# Interface edits in a minibinder against GreB

An isoleucine on a loop of GreB offers a binder both a hydrophobic side chain and backbone for hydrogen bonding. The target, a bacterial transcription elongation factor from the FCB group, was paired with a 67-residue minibinder. All structures and binding changes described here were computed, and none was observed experimentally.

Target sequence: MSRGFVKESDQEEVPLVVPRAPIPNGVTNYVTPNGLEELEEEQKQLIAKREKLKTENAEKNRVQINHIRANLDLLVKRINSAIVIDLENQPKDTVHFGATVTICMEDDSDEQHYQIVGVDEADISKNKVSFLSPIARVLMNKKVGDQFNLKTPKSDRAMKVKAIE

Starting binder: MATIDDVMDVYGALSREGLELFLKAKASGKSDKEIAEELIKLLKSVKKDKILEEYIEFLEEVVKENN

Folding the sequences together gives this model.
């Protein structure tokens, strides 16, 4: 009897899997060591969630299981393409991947701090910006004391590099 | 001239949560005003940041101009 078969309509019950932050063709997927640990922890959590749902009731939970499988497919590709940058061997006198940079705006003494990280590690609440972000692109290869401009929606802001760590 | 899509390219590079919100909103057919309103709430819940404040001001203008 075929009543146990999964029907083709499963896709109508699952929201589209949101793609991960895009990496343009030809761009290397640089990650910090912590960034790789976070990706691997995400993988462990998704696998555990999928196995829990399967053990609970695989047929009832098949839509959720398929959604997790789709997310795992994207995540495995991201992990497999990751190139981990050893932060201890980076230059200390220029802005590089993984650096923490202190900047200020030309007309403001308040300082802002950003760490330049991989695309999956971006989190402005922790002062982490992707190496592909506009701020990271203009900061790359700058030195302490360098001035630069950042184009924002409202202005073309003059800024200065105060420190690199 | 900046657009909502330009803001989202920048914000997506700053926050995975923001990127997911944007993509879900676009797939559901939400207007630029609706997307901007949701992003303003998210961005204001984050720590104070001078660059982020300029993006919030832009989004507020998008909301105002699409009334």
């Amino acid at each position: 009897m075929s009543r146990g078969f999964v029907k083709e309509s499963d896709q109508e019950e699952v929201p589209l899997v949101v793609p991960r932050a895009p990496i343009p063709n030809g761009v290397t997927n640089y990650v910090t060591p912590n960034g790789l640990e976070e990706l691997e922890e995400e993988q462990k959590q998704l696998i555990a969630k999928r196995e829990k749902l399967k053990t609970e009731n695989a047929e009832k939970n098949r839509v959720q299981i398929n959604h997790i499988r789709a997310n795992l497919d994207l995540l495995v590709k991201r992990i497999n393409s990751a190139i981990v940058i050893d932060l201890e061997n980076q230059p200390k006198d220029t802005v590089h991947f993984g650096a923490t940079v202190t900047i200020c705006m030309e007309d403001d003494s308040d300082e802002q701090h950003y760490q330049i990280v991989g695309v999956d590690e971006a989190d402005i609440s922790k002062n982490k910006v992707s190496f592909l972000s506009p701020i990271a692109r203009v900061l790359m290869n700058k030195k302490v004391g360098d001035q630069f401009n950042l184009k924002t929606p409202k202005s073309d802001r003059a800024m200065k590099v105060k420190a690199i760590e | 001239m900046a657009t909502i899509d330009d803001v989202m390219d920048v914000y997506g590079a700053l926050s995975r949560e923001g990127l997911e919100l944007f993509l879900k909103a676009k797939a559901s057919g939400k207007s630029d005003k609706e997307i901007a309103e949701e992003l303003i709430k998210l961005l204001k819940s984050v720590k104070k940041d001078k660059i982020l404040e300029e993006y919030i001001e832009f989004l507020e203008e998008v909301v105002k101009e699409n009334n």

That isoleucine, target I124, initially touched binder L14 and V46. Each mutant was built on, and compared with, the incumbent, the best design up to that point. Edited positions always belong to the binder.

## The binder's loops and second helix

Mutant 1, with A to G at position 13, L to E at 19 and V to I at 46, was predicted to strengthen binding greatly and became the incumbent. Where alanine had grazed target A122, G13 formed a backbone hydrogen bond with target S130, perhaps because glycine lets a loop bend more freely. E19 added target P22 to its A21 contact, while I46 kept valine's partners, target I124 and S125. Binder R16 also gained a backbone bond with target A122.

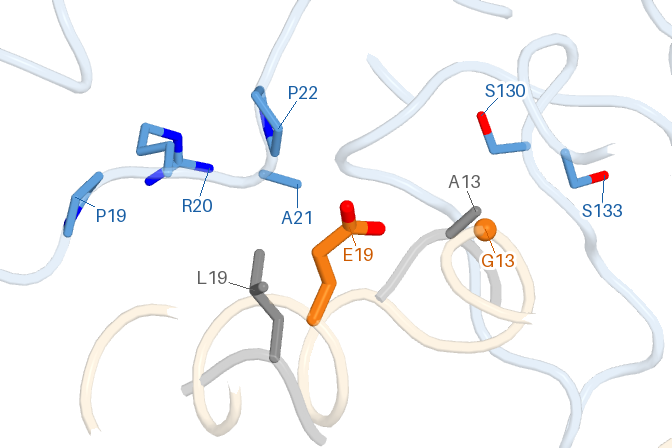
A13G and L19E near target A21, P22 and S130, with old side chains gray, new ones orange and target residues blue. These views use one predicted model apiece and draw its polar contacts as dashes; some don't hold up in repeat predictions, and the text doesn't count them.

Mutant 2 carried D to N at position 9, K to I at 47 and L to V at 52, and was predicted to bind worse. Isoleucine could not replace the hydrogen bond from binder K47 to target N127. V52 still met target I124, and position 9 remained peripheral.

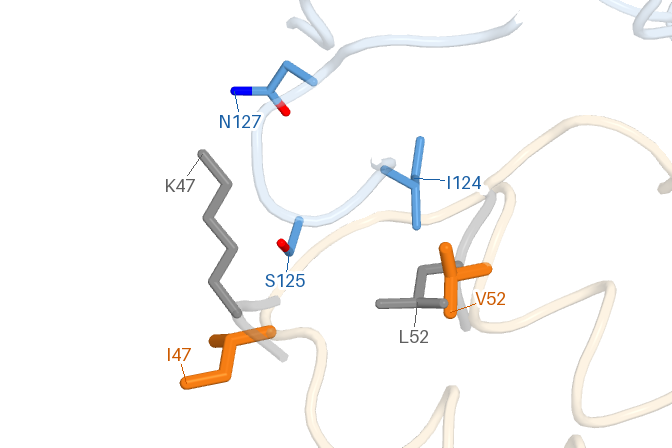
K47I and L52V beside target I124, S125 and N127.

With L to F at position 23 and K to L at 47, computed binding went down sharply in mutant 3. The phenylalanine lay against target P22 instead of P19, and a hydrophobic residue at 47 again forfeited the bond to target N127.

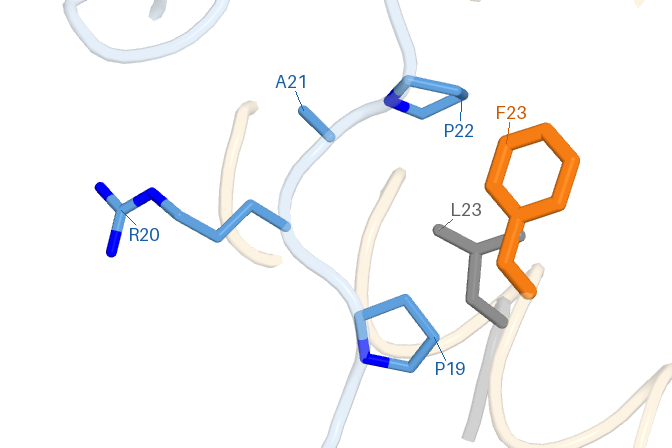
L23F beside target P19 and P22.

## The target's loop around P153 and its N-terminal segment

Mutant 4, with A to L at position 2, V to S at 10 and K to E at 24, was predicted to bind better and became the incumbent. Leucine reached target P153, which alanine had not steadily touched. S10 exchanged valine's contacts with target T152 and P153 for a hydrogen bond to the target K151 backbone, a natural partner for a small hydroxyl. Position 24 stayed against target V18.

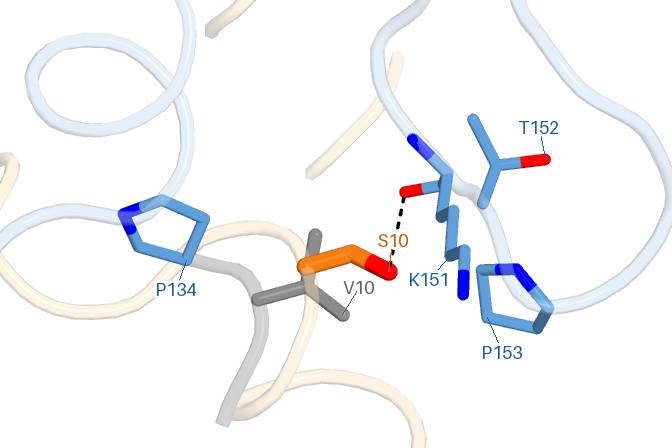
V10S beside target K151, T152 and P153.

L to N at position 23 and S to N at 45 were together expected to help, making mutant 5 the incumbent. The contacts did not explain the gain: position 23 touched target P22 before and after, and position 45 had no stable partner.

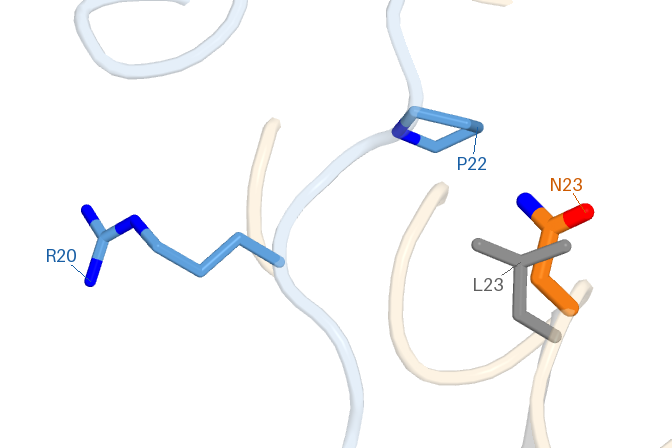
L23N beside target R20 and P22.

## Polar contacts and the helix faces

Mutant 6 combined S to K at position 10, R to H at 16 and D to K at 49, and was predicted to be very harmful. No reliable binding arrangement emerged. The edits removed the side chains behind hydrogen bonds to target K151 and Y114 and a salt bridge to target E42.

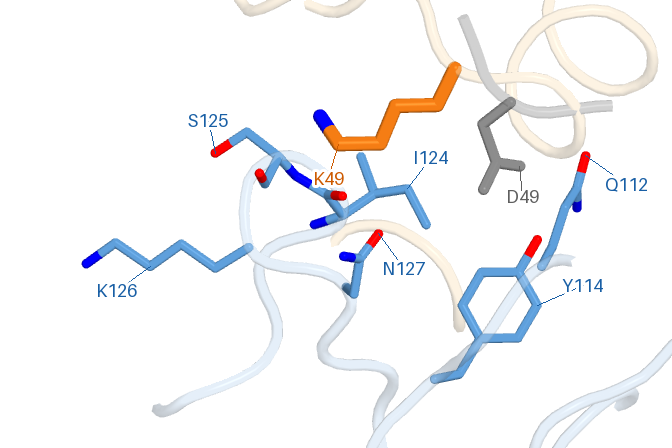
D49K near target Y114 and N127, with the mutant laid onto the incumbent's pose.

In mutant 7, S to V at position 15, N to S at 23 and L to M at 52 were predicted to weaken binding. V15 stayed peripheral, and S23 and M52 kept their respective partners, target P22 and I124. Binder K50 lost hold of target Q112, but the cause was unclear.

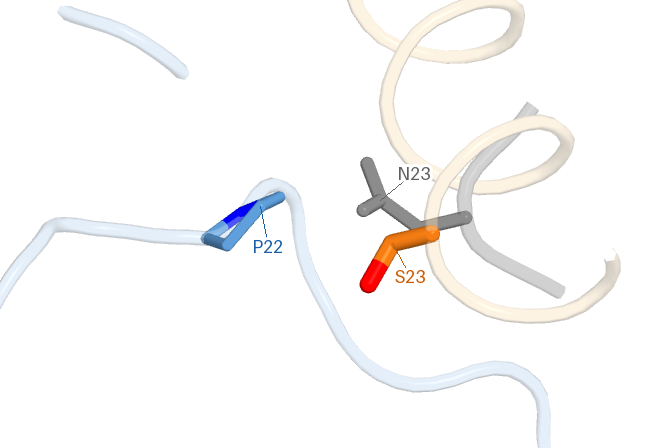
N23S beside target P22.

Mutant 8, with M to Y at position 8, I to V at 51 and F to L at 58, was predicted to bind far worse. The binder shifted, losing its backbone bonds with target S130 and I124. V51 left target M105 and M159, L58 lost target T152, and Y8 found no steady partner. Smaller hydrophobic side chains may have seated the fourth helix less well.

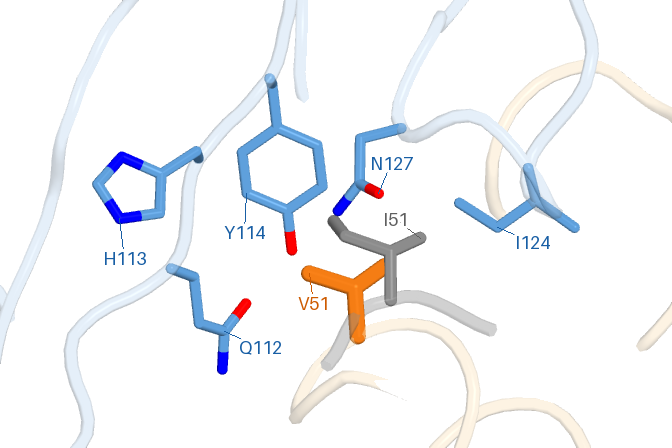
I51V near target Q112, Y114 and I124, with the old binder laid onto the new pose.

Computed binding fell steeply in mutant 9, which had R to Q at position 16, D to N at 49 and F to L at 58. Neutral Q16 kept the backbone bond with target A122 but lost the salt bridge to target E42. N49 no longer bonded to target Y114, suggesting that the carboxylate was the better acceptor, and L58 again missed target T152.

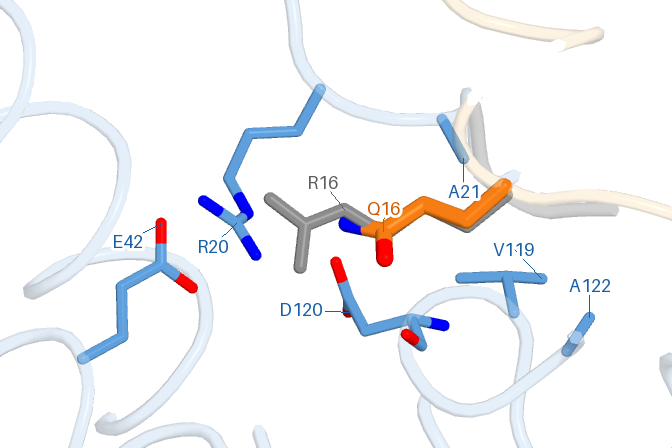
R16Q near target E42, D120 and A122.

Y to L at position 11, E to R at 24 and E to A at 54 were expected to hurt mutant 10 badly. Alanine touched target L150 but could not pair with target R157 as glutamate had. L11, like the tyrosine, made only glancing contacts, R24 loosened from target V18, and the binder moved.

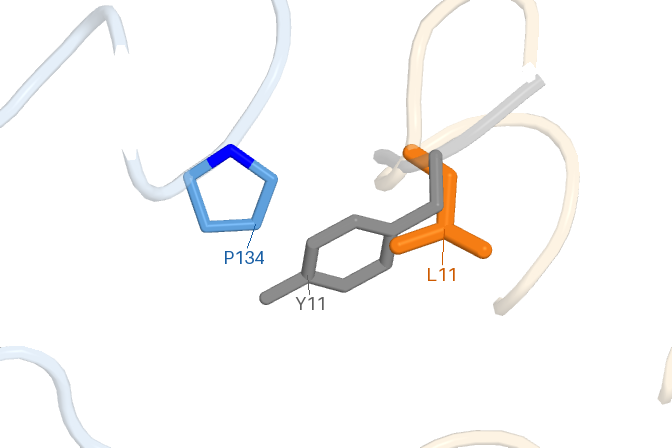
Y11L near target P134, with the old binder laid onto the new pose.

Mutant 11, with R to H at position 16, D to K at 49 and E to K at 65, was predicted to weaken binding severely. Its placement was uncertain, as in mutant 6. Binder E65 had lacked a steady partner, so the shared edits were the likelier cause: histidine is shorter than arginine and mostly neutral, and lysine cannot accept a hydrogen bond from target Y114.

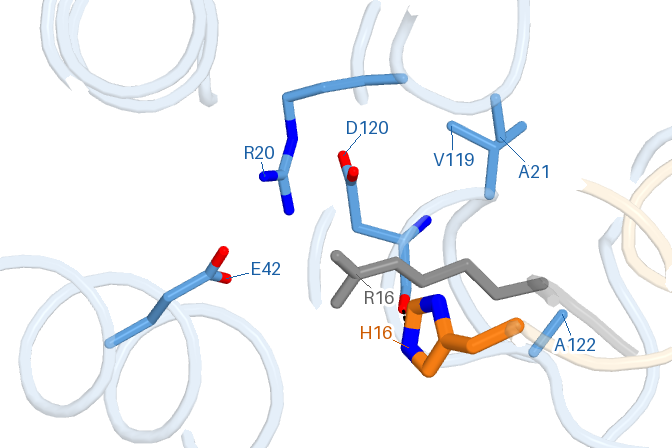
R16H near target E42, D120 and A122.

Mutant 12 had E to R at position 20, E to K at 54 and F to I at 58, and was predicted to be strongly harmful. The new arginine touched target V18, abandoning the hydrogen bond to the target A21 backbone. K54 bonded to target S155 and the L150 backbone but lost the R157 salt bridge. I58 retained only target T152, leaving P153 and K154.

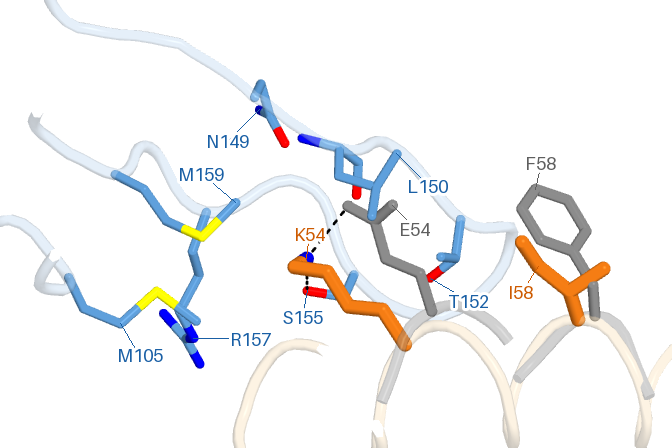
E54K and F58I near target L150, T152 and R157, with the old binder laid onto the new pose.

## The first helix and the connecting loops

With S to D at position 10 and K to H at 47, mutant 13 was predicted to bind much worse. It could not be placed with confidence. Both replaced residues had made hydrogen bonds, to target K151 and N127 respectively, and aspartate would be a poor substitute if the serine donated to a backbone carbonyl.

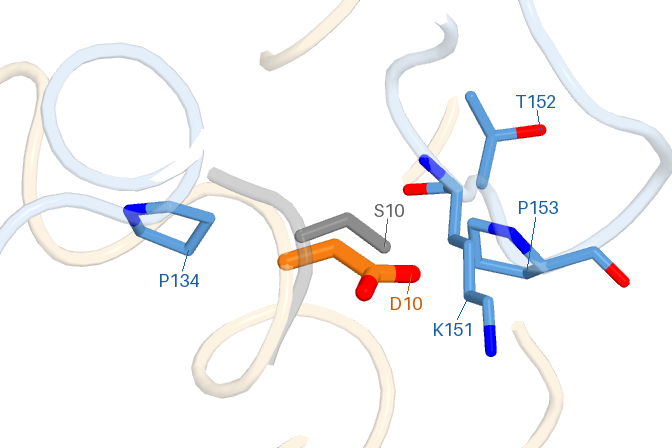
S10D near target K151 and P153, with the mutant laid onto the incumbent's pose.

L to P at position 14, E to K at 24 and E to R at 54 sent computed binding far down in mutant 14. Again no dependable pose was found. Proline lacks an amide hydrogen and may have disrupted the backbone pairing with target I124, while R54 would bring a like charge toward target R157.

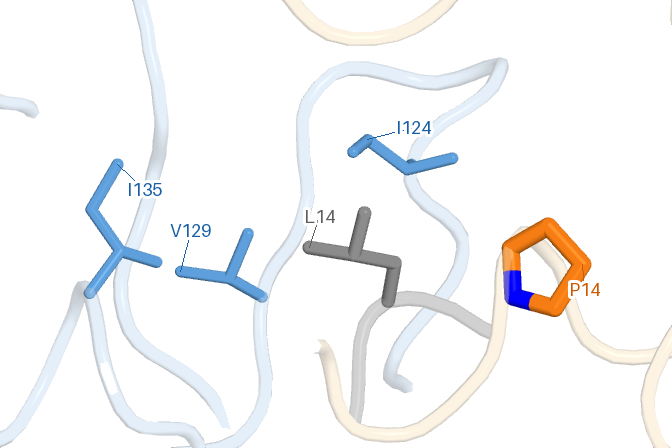
L14P near target I124, V129 and I135.

Mutant 15, with S to K at position 10 and F to Q at 58, was expected to hurt binding substantially. Lysine only brushed target P134 and K151, without serine's hydrogen bond. Glutamine kept target P153 but lost T152 and K154, which the broad aromatic ring had covered.

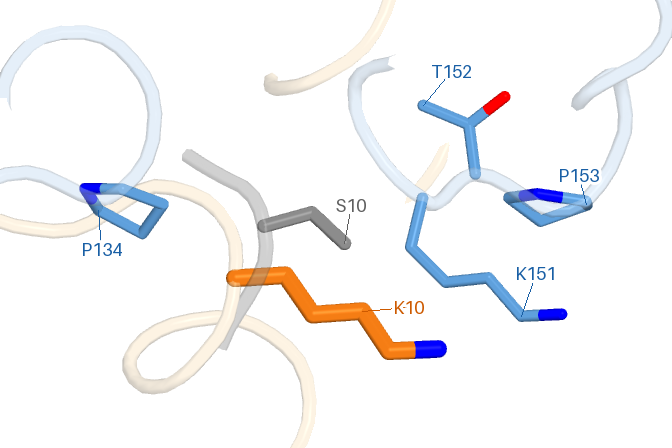
S10K near target P134, K151 and P153.

In mutant 16, S to K at position 10 and L to S at 52 were predicted to weaken binding greatly. K10 rested against target K151 and T152, again without the hydrogen bond. S52 scarcely reached target I124, probably being too small and polar to cover it.

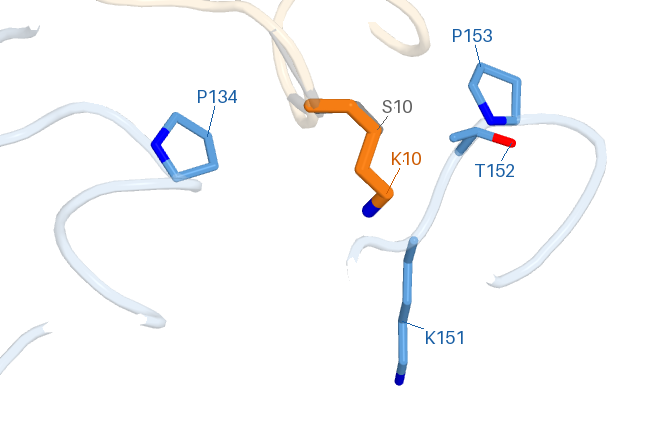
S10K near target K151 and T152.

Mutant 17 carried G to L at position 12, E to I at 19 and K to E at 47, and was predicted to bind far worse. L12 remained marginal and I19 settled against target A21, but E47 lost target S125 and N127. Binder S10 and E20 also lost their hydrogen bonds to the target backbone.

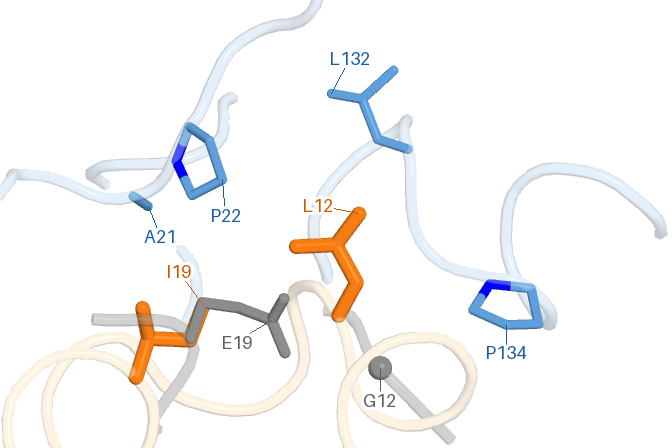
G12L and E19I near target A21, P22, L132 and P134.

## The target's acidic loop and neighboring strand

L to Y at position 14 and K to V at 50 were predicted to be harmful in mutant 18. The bulkier Y14 reached target I135 and bonded to its backbone, but the binder shifted and lost its backbone pairings with target I124 and S130. V50 gained target L150 and M159 while giving up lysine's salt bridges to target D108 and D110.

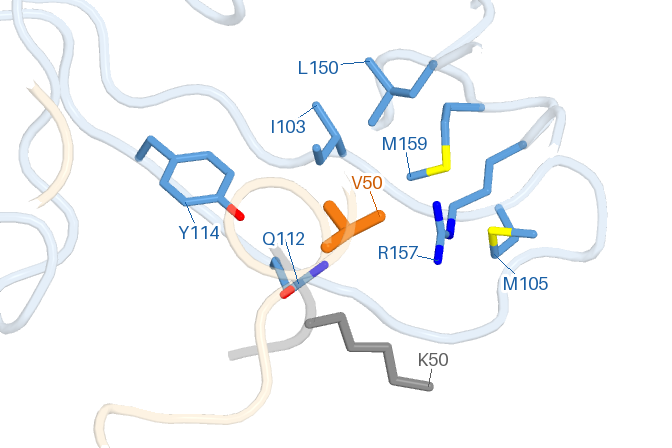
K50V near target Q112, L150 and M159.

Computed binding went down in mutant 19, with D to E at position 6, K to Q at 47 and K to P at 50. Position 6 stayed at the fringe, and Q47, although polar, did not bond to target N127. P50 touched only target Q112, without the backbone bond or the salt bridges.

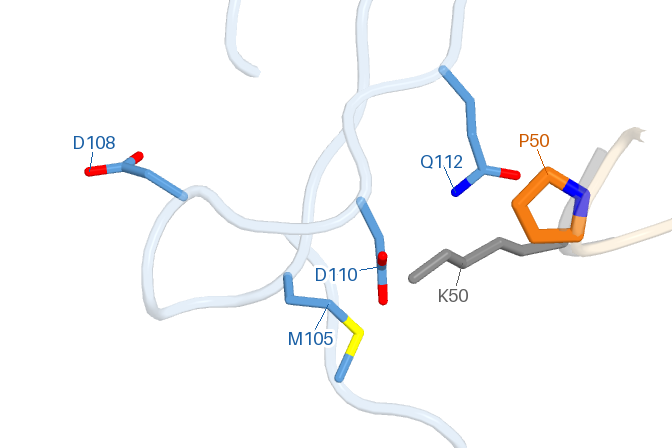
K50P near target D108, D110 and Q112.

## What GreB asks of a binder

The best design was mutant 5, which included the edits of mutants 1 and 4. It had a confidently modelled interface and was predicted to bind far better than the starting binder.

Final binder: MLTIDDVMDSYGGLSREGEELFNEAKASGKSDKEIAEELIKLLKNIKKDKILEEYIEFLEEVVKENN

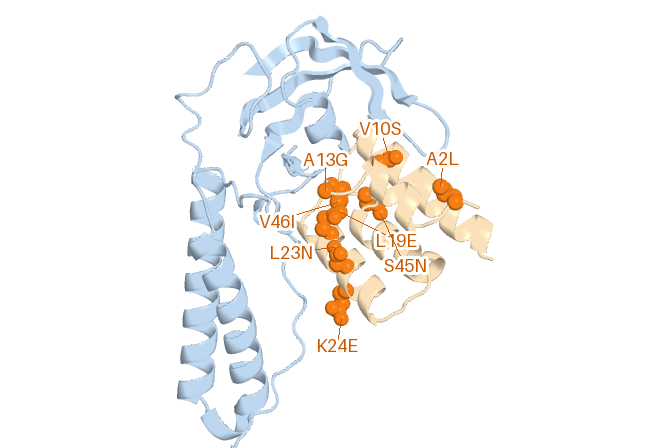
The final complex, with the target pale blue, the binder pale orange and side chains that differ from the start shown as orange spheres.

Because edits always came in groups, preferences at single positions remain inferences. The predictions favored a binder loop with G13 and L14 paired to the backbone of target S130 and I124, and a small hydroxyl at position 10 for the target K151 backbone. They favored complementary charges: binder R16 for target E42, binder K50 for target D108 and D110, and binder E54 for target R157. Binder E20, K47 and D49 supplied hydrogen bonds to target A21, N127 and Y114, respectively.

Hydrophobic coverage came from binder I51 against target M105, Y114 and M159, binder L52 against target I124, and binder L2 and F58 against target P153. The predictions argued against neutralizing or reversing the charged anchors, replacing K47, shrinking positions 51, 52 or 58, charging position 10, or putting proline or tyrosine at 14. New contacts were not expected to compensate for breaking this network.